# Designing a minibinder against an Anaerolineaceae MoaD/ThiS family protein

The target was a MoaD/ThiS family protein from Anaerolineaceae, or possibly one domain of it. Members of this family are typically small sulfur carriers with a ubiquitin-like fold.

Target sequence: MNKKPVINVRFFSHLKDKAGVDAISMEIAPNSTIADLKQQIIAAYPALDTHLTNILILINSQIAIDEDVIPDDCTVSFMTPIGGG

Starting binder, 92 residues: PAAEDAPEAGESPEERRQRIRGRRFLKKNPWFRDWLASFPPSVRAQILAAVKNGDPNADVPLPGVEDEEERRLIMLAIVQMPQVARILERLQ

In silico complex, binder last:
């Protein structure tokens, strides 16, 4: 059986409060970028709209930018390093 | 961009990829420099030491970051960007 990529997404600080959860699993399209993931997250969690800018993002342990392609079976962490901004 | 991304003496391929990733992040995220500048001098000195040592496990008490796991991940991100040392040195 050929599955679409599934990733884990983690939210920290006030992003966690706005999302109402601290972690989710998401199915993504192959070759999705962080920018694509942000749009998918906002569609599912509209309260996060406008809050996924000026933040730190890790793909597993590696710092990332919006243009980075997301590998299968990874964890993407969204952090606001100044405690909500 | 090619000149500053070129391999440096003694740099491993993984270190080069991290340095390029750091450059890309800092270019796209100008807010980050202001955030570093907002820290007290004692905190900036600890961050500088962690970056120079490449210590992903450095225990730096980042103001406003109460969650220990988040603090660890933030420091992991910071130490991957050797350019942060230059930024902090200019703030001294």
């Amino acid at each position: 059986m050929n599955k679409k990529p599934v990733i884990n997404v983690r939210f920290f600080s006030h992003l966690k409060d706005k999302a109402g959860v601290d972690a989710i699993s998401m199915e993504i399209a192959p070759n999705s970028t962080i920018a694509d993931l942000k749009q998918q997250i906002i569609a599912a969690y509209p309260a996060l709209d406008t809050h996924l800018t000026n933040i730190l993002i890790l793909i597993n342990s590696q710092i990332a930018i919006d243009e980075d392609v997301i590998p299968d079976d990874c964890t993407v962490s969204f952090m606001t390093p100044i405690g909500g901004g | 961009p090619a000149a500053e991304d070129a391999p440096e003496a003694g740099e491993s391929p993984e270190e080069r990829r991290q340095r390029i990733r750091g450059r890309r992040f800092l270019k796209k995220n100008p807010w980050f420099r202001d955030w570093l500048a907002s820290f007290p001098p004692s905190v900036r000195a600890q961050i500088l030491a962690a970056v120079k040592n490449g210590d992903p496990n450095a225990d730096v008490p980042l103001p406003g970051v109460e969650d220990e796991e988040e603090r660890r991940l933030i420091m992991l991100a910071i130490v991957q960007m050797p350019q942060v040392a230059r930024i902090l040195e200019r703030l001294q």

The site on the target comprised strand residues Arg10, Leu56 to Leu58, Ser77 and Met79, with neighboring loops that included Phe12, Ser13, Ser61 to Ile65, Glu67, Asp68 and Thr80 to Ile82. The binder faced it with helices 1, 2 and 4. However plausible, all structures and binding effects here were computed, not measured.

Each step tested a binder mutation against the reference, meaning the best design so far, initially the starting binder.

## Step 1: p.Asp67Tyr

The p.Asp67Tyr mutation left predicted affinity about the same. This loop aspartate had only grazed target Phe12, and tyrosine found no lasting contact, while binder Glu69 stopped packing against Phe12. The reference stayed unchanged.

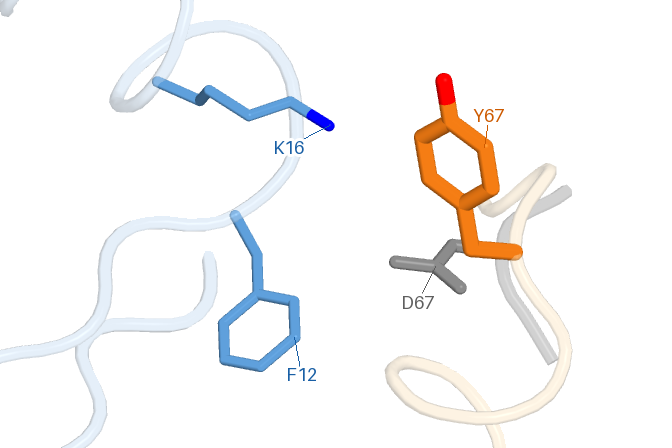
Close-up of p.Asp67Tyr, with the old side chain in gray, the new one in orange, and target Phe12 and Lys16 in blue. Here and below, any dashes link polar atoms that lie close in one sampled model; a bond that most other predictions lack is treated as absent in the text.

## Step 2: p.Glu70Tyr

With p.Glu70Tyr, in helix 4, the design came out level in the prediction. Tyrosine kept glutamate's packing against target Phe12 and Met79 and exchanged a hydrogen bond to Ser13 for one to the Thr80 backbone. Binder Glu69, Leu73 and Ala77 lost packing, perhaps offsetting any benefit from the ring. Glutamate was retained.

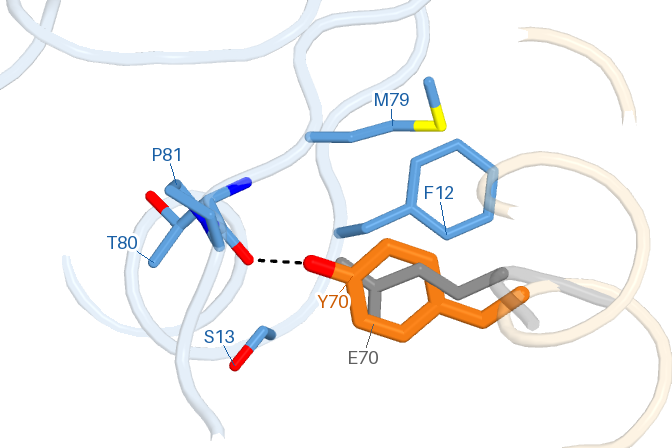
Close-up of p.Glu70Tyr with target Phe12, Ser13, Met79, Thr80 and Pro81.

## Step 3: p.Val65Ile

The p.Val65Ile variant was neither a better nor a poorer predicted binder. The loop valine had no stable contact, and the longer isoleucine just brushed target Thr80. Binder Trp35 gained a hydrogen bond to the backbone of target Pro81, but the mutation was not kept.

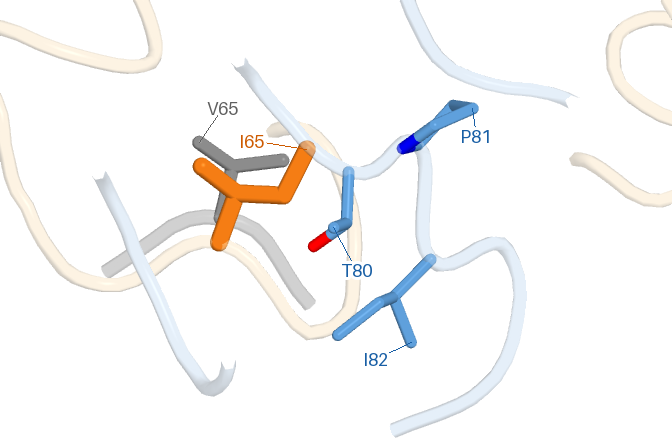
Close-up of p.Val65Ile with target Thr80, Pro81 and Ile82.

## Step 4: p.Arg21Gly

Predicted affinity hardly moved with p.Arg21Gly, in helix 1. Arginine had hydrogen-bonded to target Gln62 and packed against Gln62 and Ile63, whereas glycine only skimmed Ile63. Those arginine contacts therefore seemed dispensable, although the reference kept them.

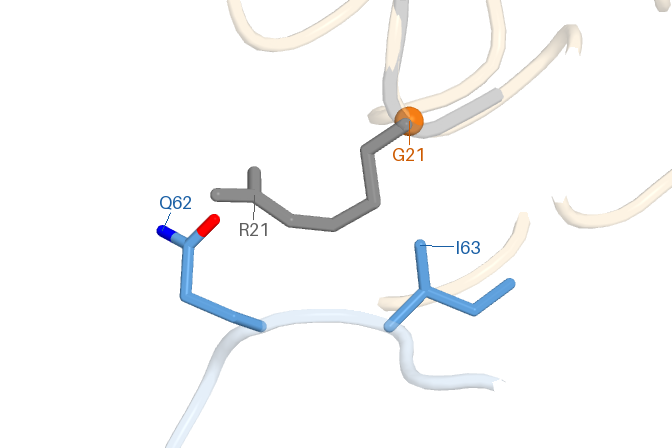
Close-up of p.Arg21Gly with target Gln62 and Ile63.

## Step 5: p.Arg21His

The p.Arg21His variant was a poorer predicted binder and was discarded. Histidine lost arginine's contacts with target Gln62, but still packed against Ile63 and hydrogen-bonded to its backbone and to Asp68. Since glycine had been tolerated, losing Gln62 or the positive charge was an unlikely cause. The contacts offered no clear explanation.

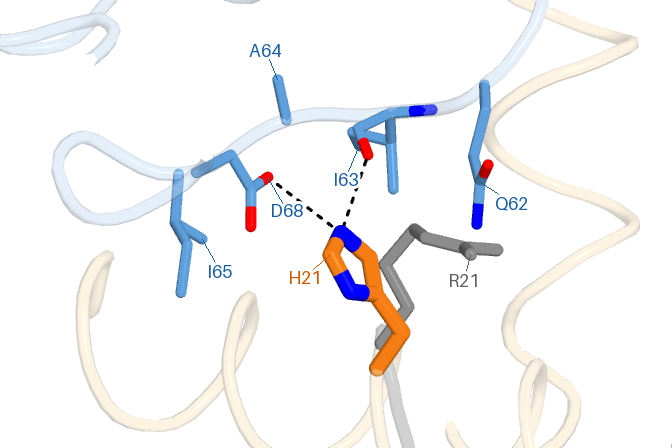
Close-up of p.Arg21His with target Gln62, Ile63, Ala64, Ile65 and Asp68.

## Step 6: p.Phe32Leu

In helix 2, p.Phe32Leu was predicted to leave the complex about as stable as before. The smaller leucine lost phenylalanine's packing against target Leu56, while binder Gln80 gained packing against target Ile63. The ring appeared nonessential, but the reference did not change.

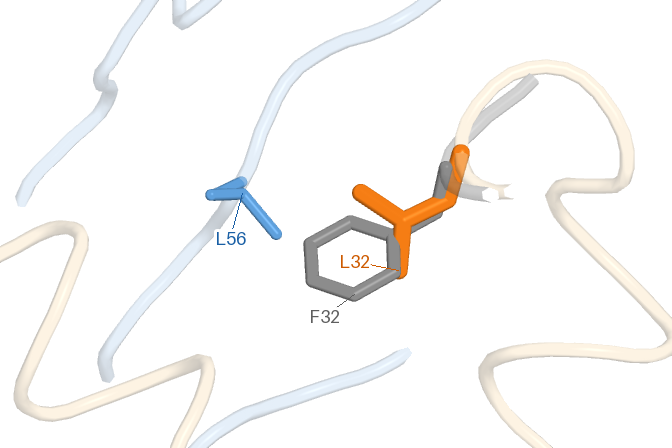
Close-up of p.Phe32Leu with target Leu56.

## Step 7: p.Gln18Arg

The p.Gln18Arg mutation made no appreciable difference to the prediction and was dropped. Neither residue at this helix 1 position held a contact with the target, so the added charge apparently had no partner.

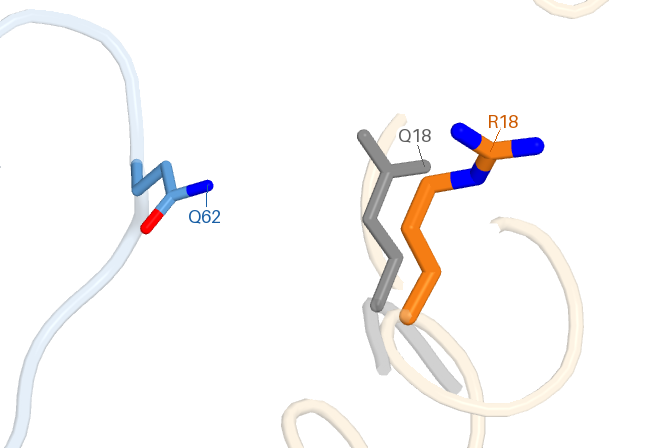
Close-up of p.Gln18Arg with target Gln62.

## Step 8: p.Phe32Trp

Predicted affinity decreased with p.Phe32Trp, so phenylalanine stayed. Though larger, tryptophan made only marginal contact with target Leu56, and neighboring binder Trp31 lost its packing there. Binder Ala77 gained packing against Leu56, and binder Arg21 a salt bridge to target Asp68. Given the tolerance for leucine, the bulky indole may have disturbed the local fit.

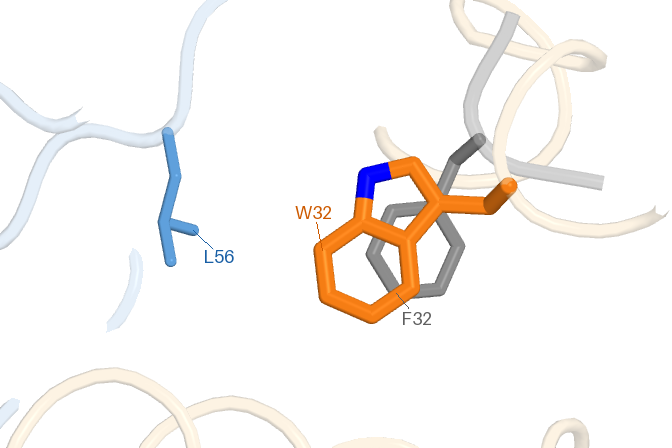
Close-up of p.Phe32Trp with target Leu56.

## Step 9: p.Leu76Arg

The p.Leu76Arg variant roughly tied with the reference in the prediction. Leucine, in helix 4, had rested against target Ser61, whereas arginine found no stable partner. Binder Ala77 and Met81 also lost contact with target Ile63, seemingly at little cost. Leucine was retained.

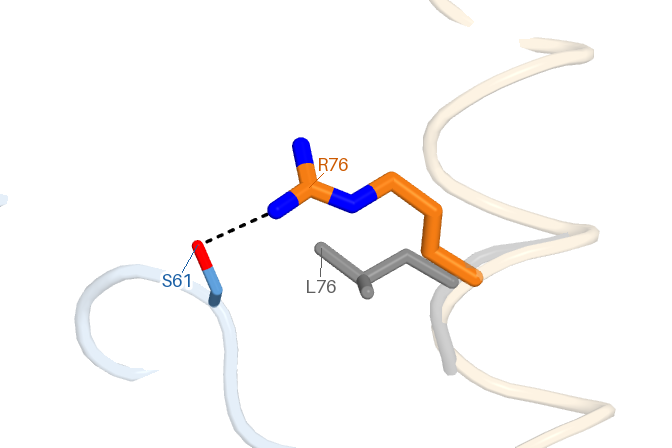
Close-up of p.Leu76Arg with target Ser61.

## Step 10: p.Ala77Phe

The p.Ala77Phe mutation was predicted to stabilize the complex, and this design became the reference. From helix 4, alanine had reached only target Ile63, but phenylalanine packed against Leu56, Ile57 and Leu58 as well. The ring probably covered hydrophobic strand surface that a methyl group could not.

Elsewhere, binder Trp31 gained a hydrogen bond to target Asn54, and binder Trp35 one to the backbone of target Ile82. Binder Gln80 picked up packing against target Ile63 as binder Arg21 lost it.

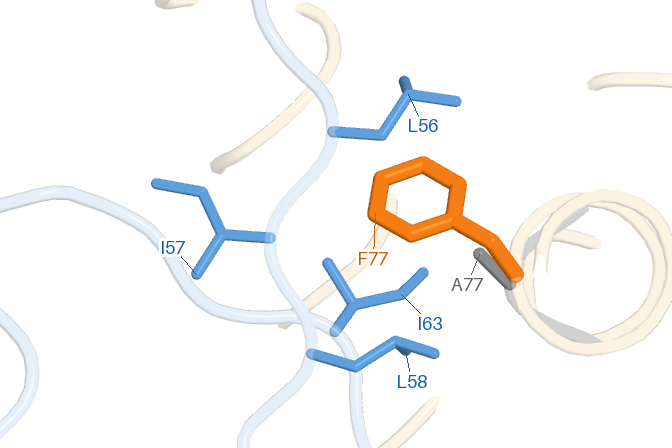
Close-up of p.Ala77Phe with target Leu56, Ile57, Leu58 and Ile63.

## Step 11: p.Arg21Lys

Adding p.Arg21Lys to the Phe77 design left predicted affinity essentially unchanged. In place of arginine's hydrogen bond to target Gln62, lysine formed a salt bridge with Asp68, hydrogen-bonded to the Ile63 backbone and packed against Ile63 and Ile65. Contacts also shifted around binder Trp31, Trp35 and Glu70. The richer local network brought no evident gain, and arginine stayed.

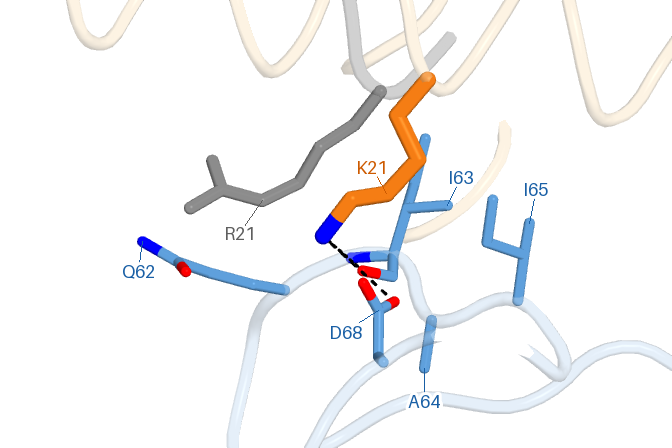
Close-up of p.Arg21Lys with target Gln62, Ile63, Ala64, Ile65 and Asp68.

## Step 12: p.Arg44Gln

The prediction was indifferent to p.Arg44Gln, which was not carried forward. This helix 3 position lay away from the interface, and neither arginine nor the neutral glutamine engaged the target.

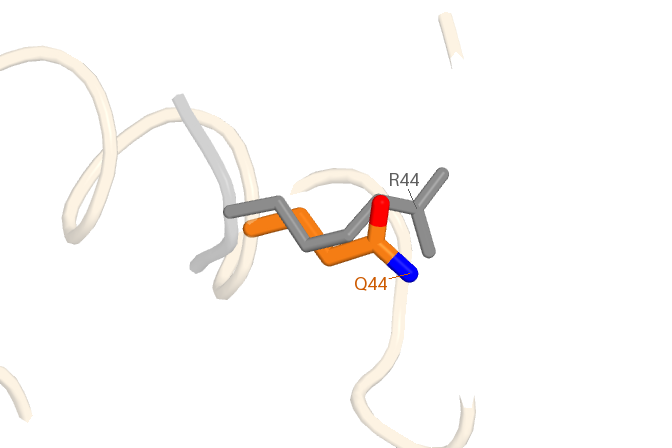
Close-up of p.Arg44Gln, with no target residue near enough to be drawn.

## Step 13: p.Glu14Leu

With p.Glu14Leu, in helix 1, the design came out ahead in the prediction and became the reference, now carrying Leu14 and Phe77. Both glutamate and leucine merely grazed target Gln62, so direct contact did not explain the gain.

Binder Arg17 gained a hydrogen bond to the backbone of target Ile63, and binder Arg21 packed against target Ile63 and Ile65. Binder Phe25, Trp31 and Trp35 each lost some packing. Leucine may have favored the helix, or removing a negative charge may have eased its approach toward target Asp68.

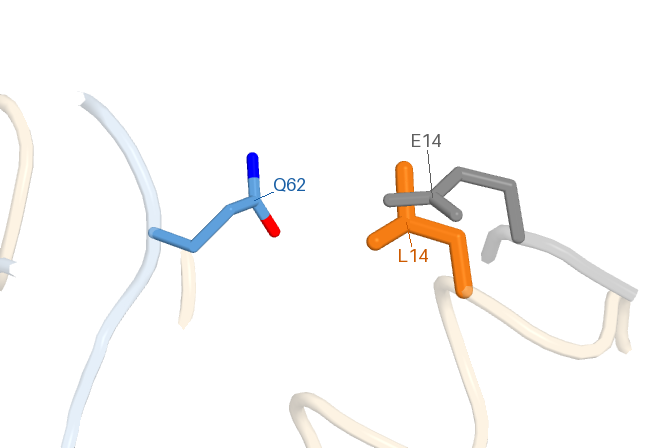
Close-up of p.Glu14Leu with target Gln62.

## Step 14: p.Glu69Asp

The p.Glu69Asp variant was a comparable predicted binder and was not adopted. The shorter aspartate, in helix 4, preserved the salt bridge with target Arg10 but lost glutamate's packing against Phe12, suggesting that this packing contributed little.

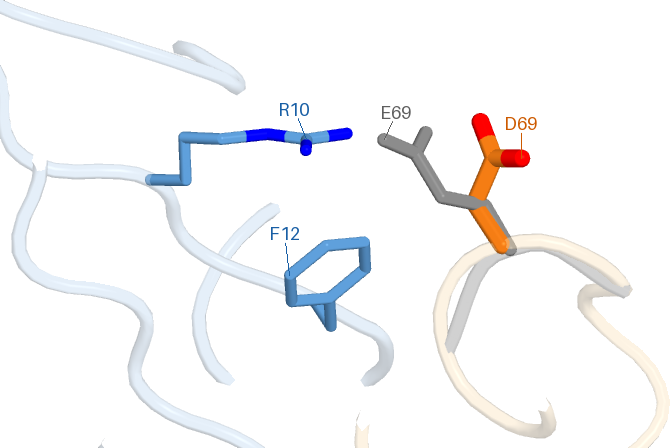
Close-up of p.Glu69Asp with target Arg10 and Phe12.

## Step 15: p.Phe25Trp

The p.Phe25Trp mutation was predicted to destabilize the complex and was rejected. Phenylalanine, in helix 1, had packed against target Leu56, and tryptophan extended this to Ile63 and Ile65. However, binder Arg21 lost its packing against both isoleucines and took over the hydrogen bond from binder Arg17 to the Ile63 backbone. The larger ring may have crowded helix 1 out of its preferred position.

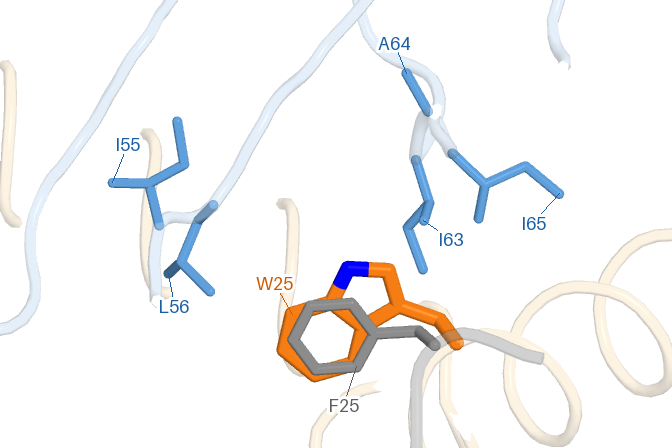
Close-up of p.Phe25Trp with target Ile55, Leu56, Ile63, Ala64 and Ile65.

## Step 16: p.Arg17His

Predicted affinity held roughly steady with p.Arg17His, and the reference was retained. Arginine, in helix 1, had hydrogen-bonded to the backbone of target Ile63 and formed a salt bridge with Asp68, while histidine kept no lasting contact. This made the arginine's hydrogen bond an unlikely explanation for the gain in step 13.

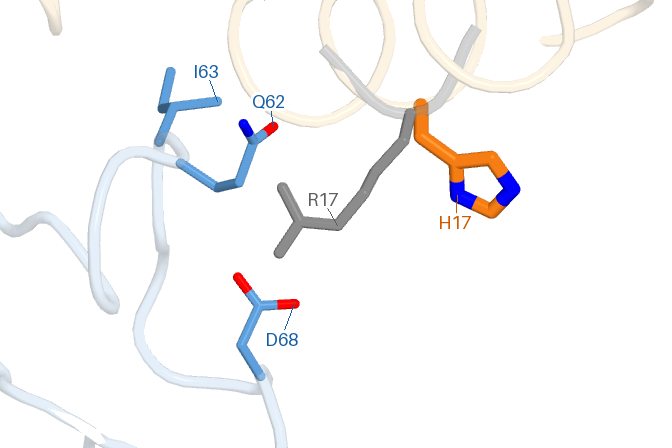
Close-up of p.Arg17His with target Gln62, Ile63 and Asp68.

## The final design

The best design was p.Glu14Leu + p.Ala77Phe. It was a better predicted binder than the starting design, and its interface was modelled with confidence.

Final sequence: PAAEDAPEAGESPLERRQRIRGRRFLKKNPWFRDWLASFPPSVRAQILAAVKNGDPNADVPLPGVEDEEERRLIMLFIVQMPQVARILERLQ

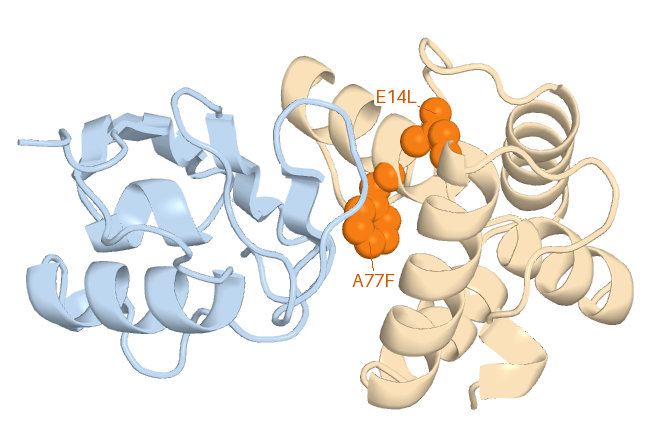
The whole final complex, with the target in pale blue, the binder in pale orange and the side chains that differ from the start as orange spheres.

## What the predictions favor at this site

The predictions favored covering the target's hydrophobic patch of Leu56, Leu58, Ile63 and Met79. Binder helix 4 did so with the aromatic Phe77 and the aliphatic Leu73 and Ile74. Binder Phe25 and Phe32 also met target Leu56, while binder Trp31 and Trp35 covered target Pro81 and Ile82. Positions 31, 35, 73 and 74 were never mutated, so their importance was inferred from contacts alone.

Polar residues lined the rim. Binder Glu69 paired with target Arg10, binder Arg17 and Arg21 with target Asp68, and binder Lys28 with target Glu67, while binder Glu70 and Gln80 supplied hydrogen bonds. The rim tolerated several substitutions, including aspartate at binder position 69, but extra polar contacts did not reliably raise predicted affinity.

Leucine was preferred over glutamate at binder position 14, for uncertain reasons. The predictions argued against tryptophan at binder positions 25 and 32 and histidine at 21. Added bulk was rewarded where a small residue faced hydrophobic target surface, but not where a phenylalanine already sat.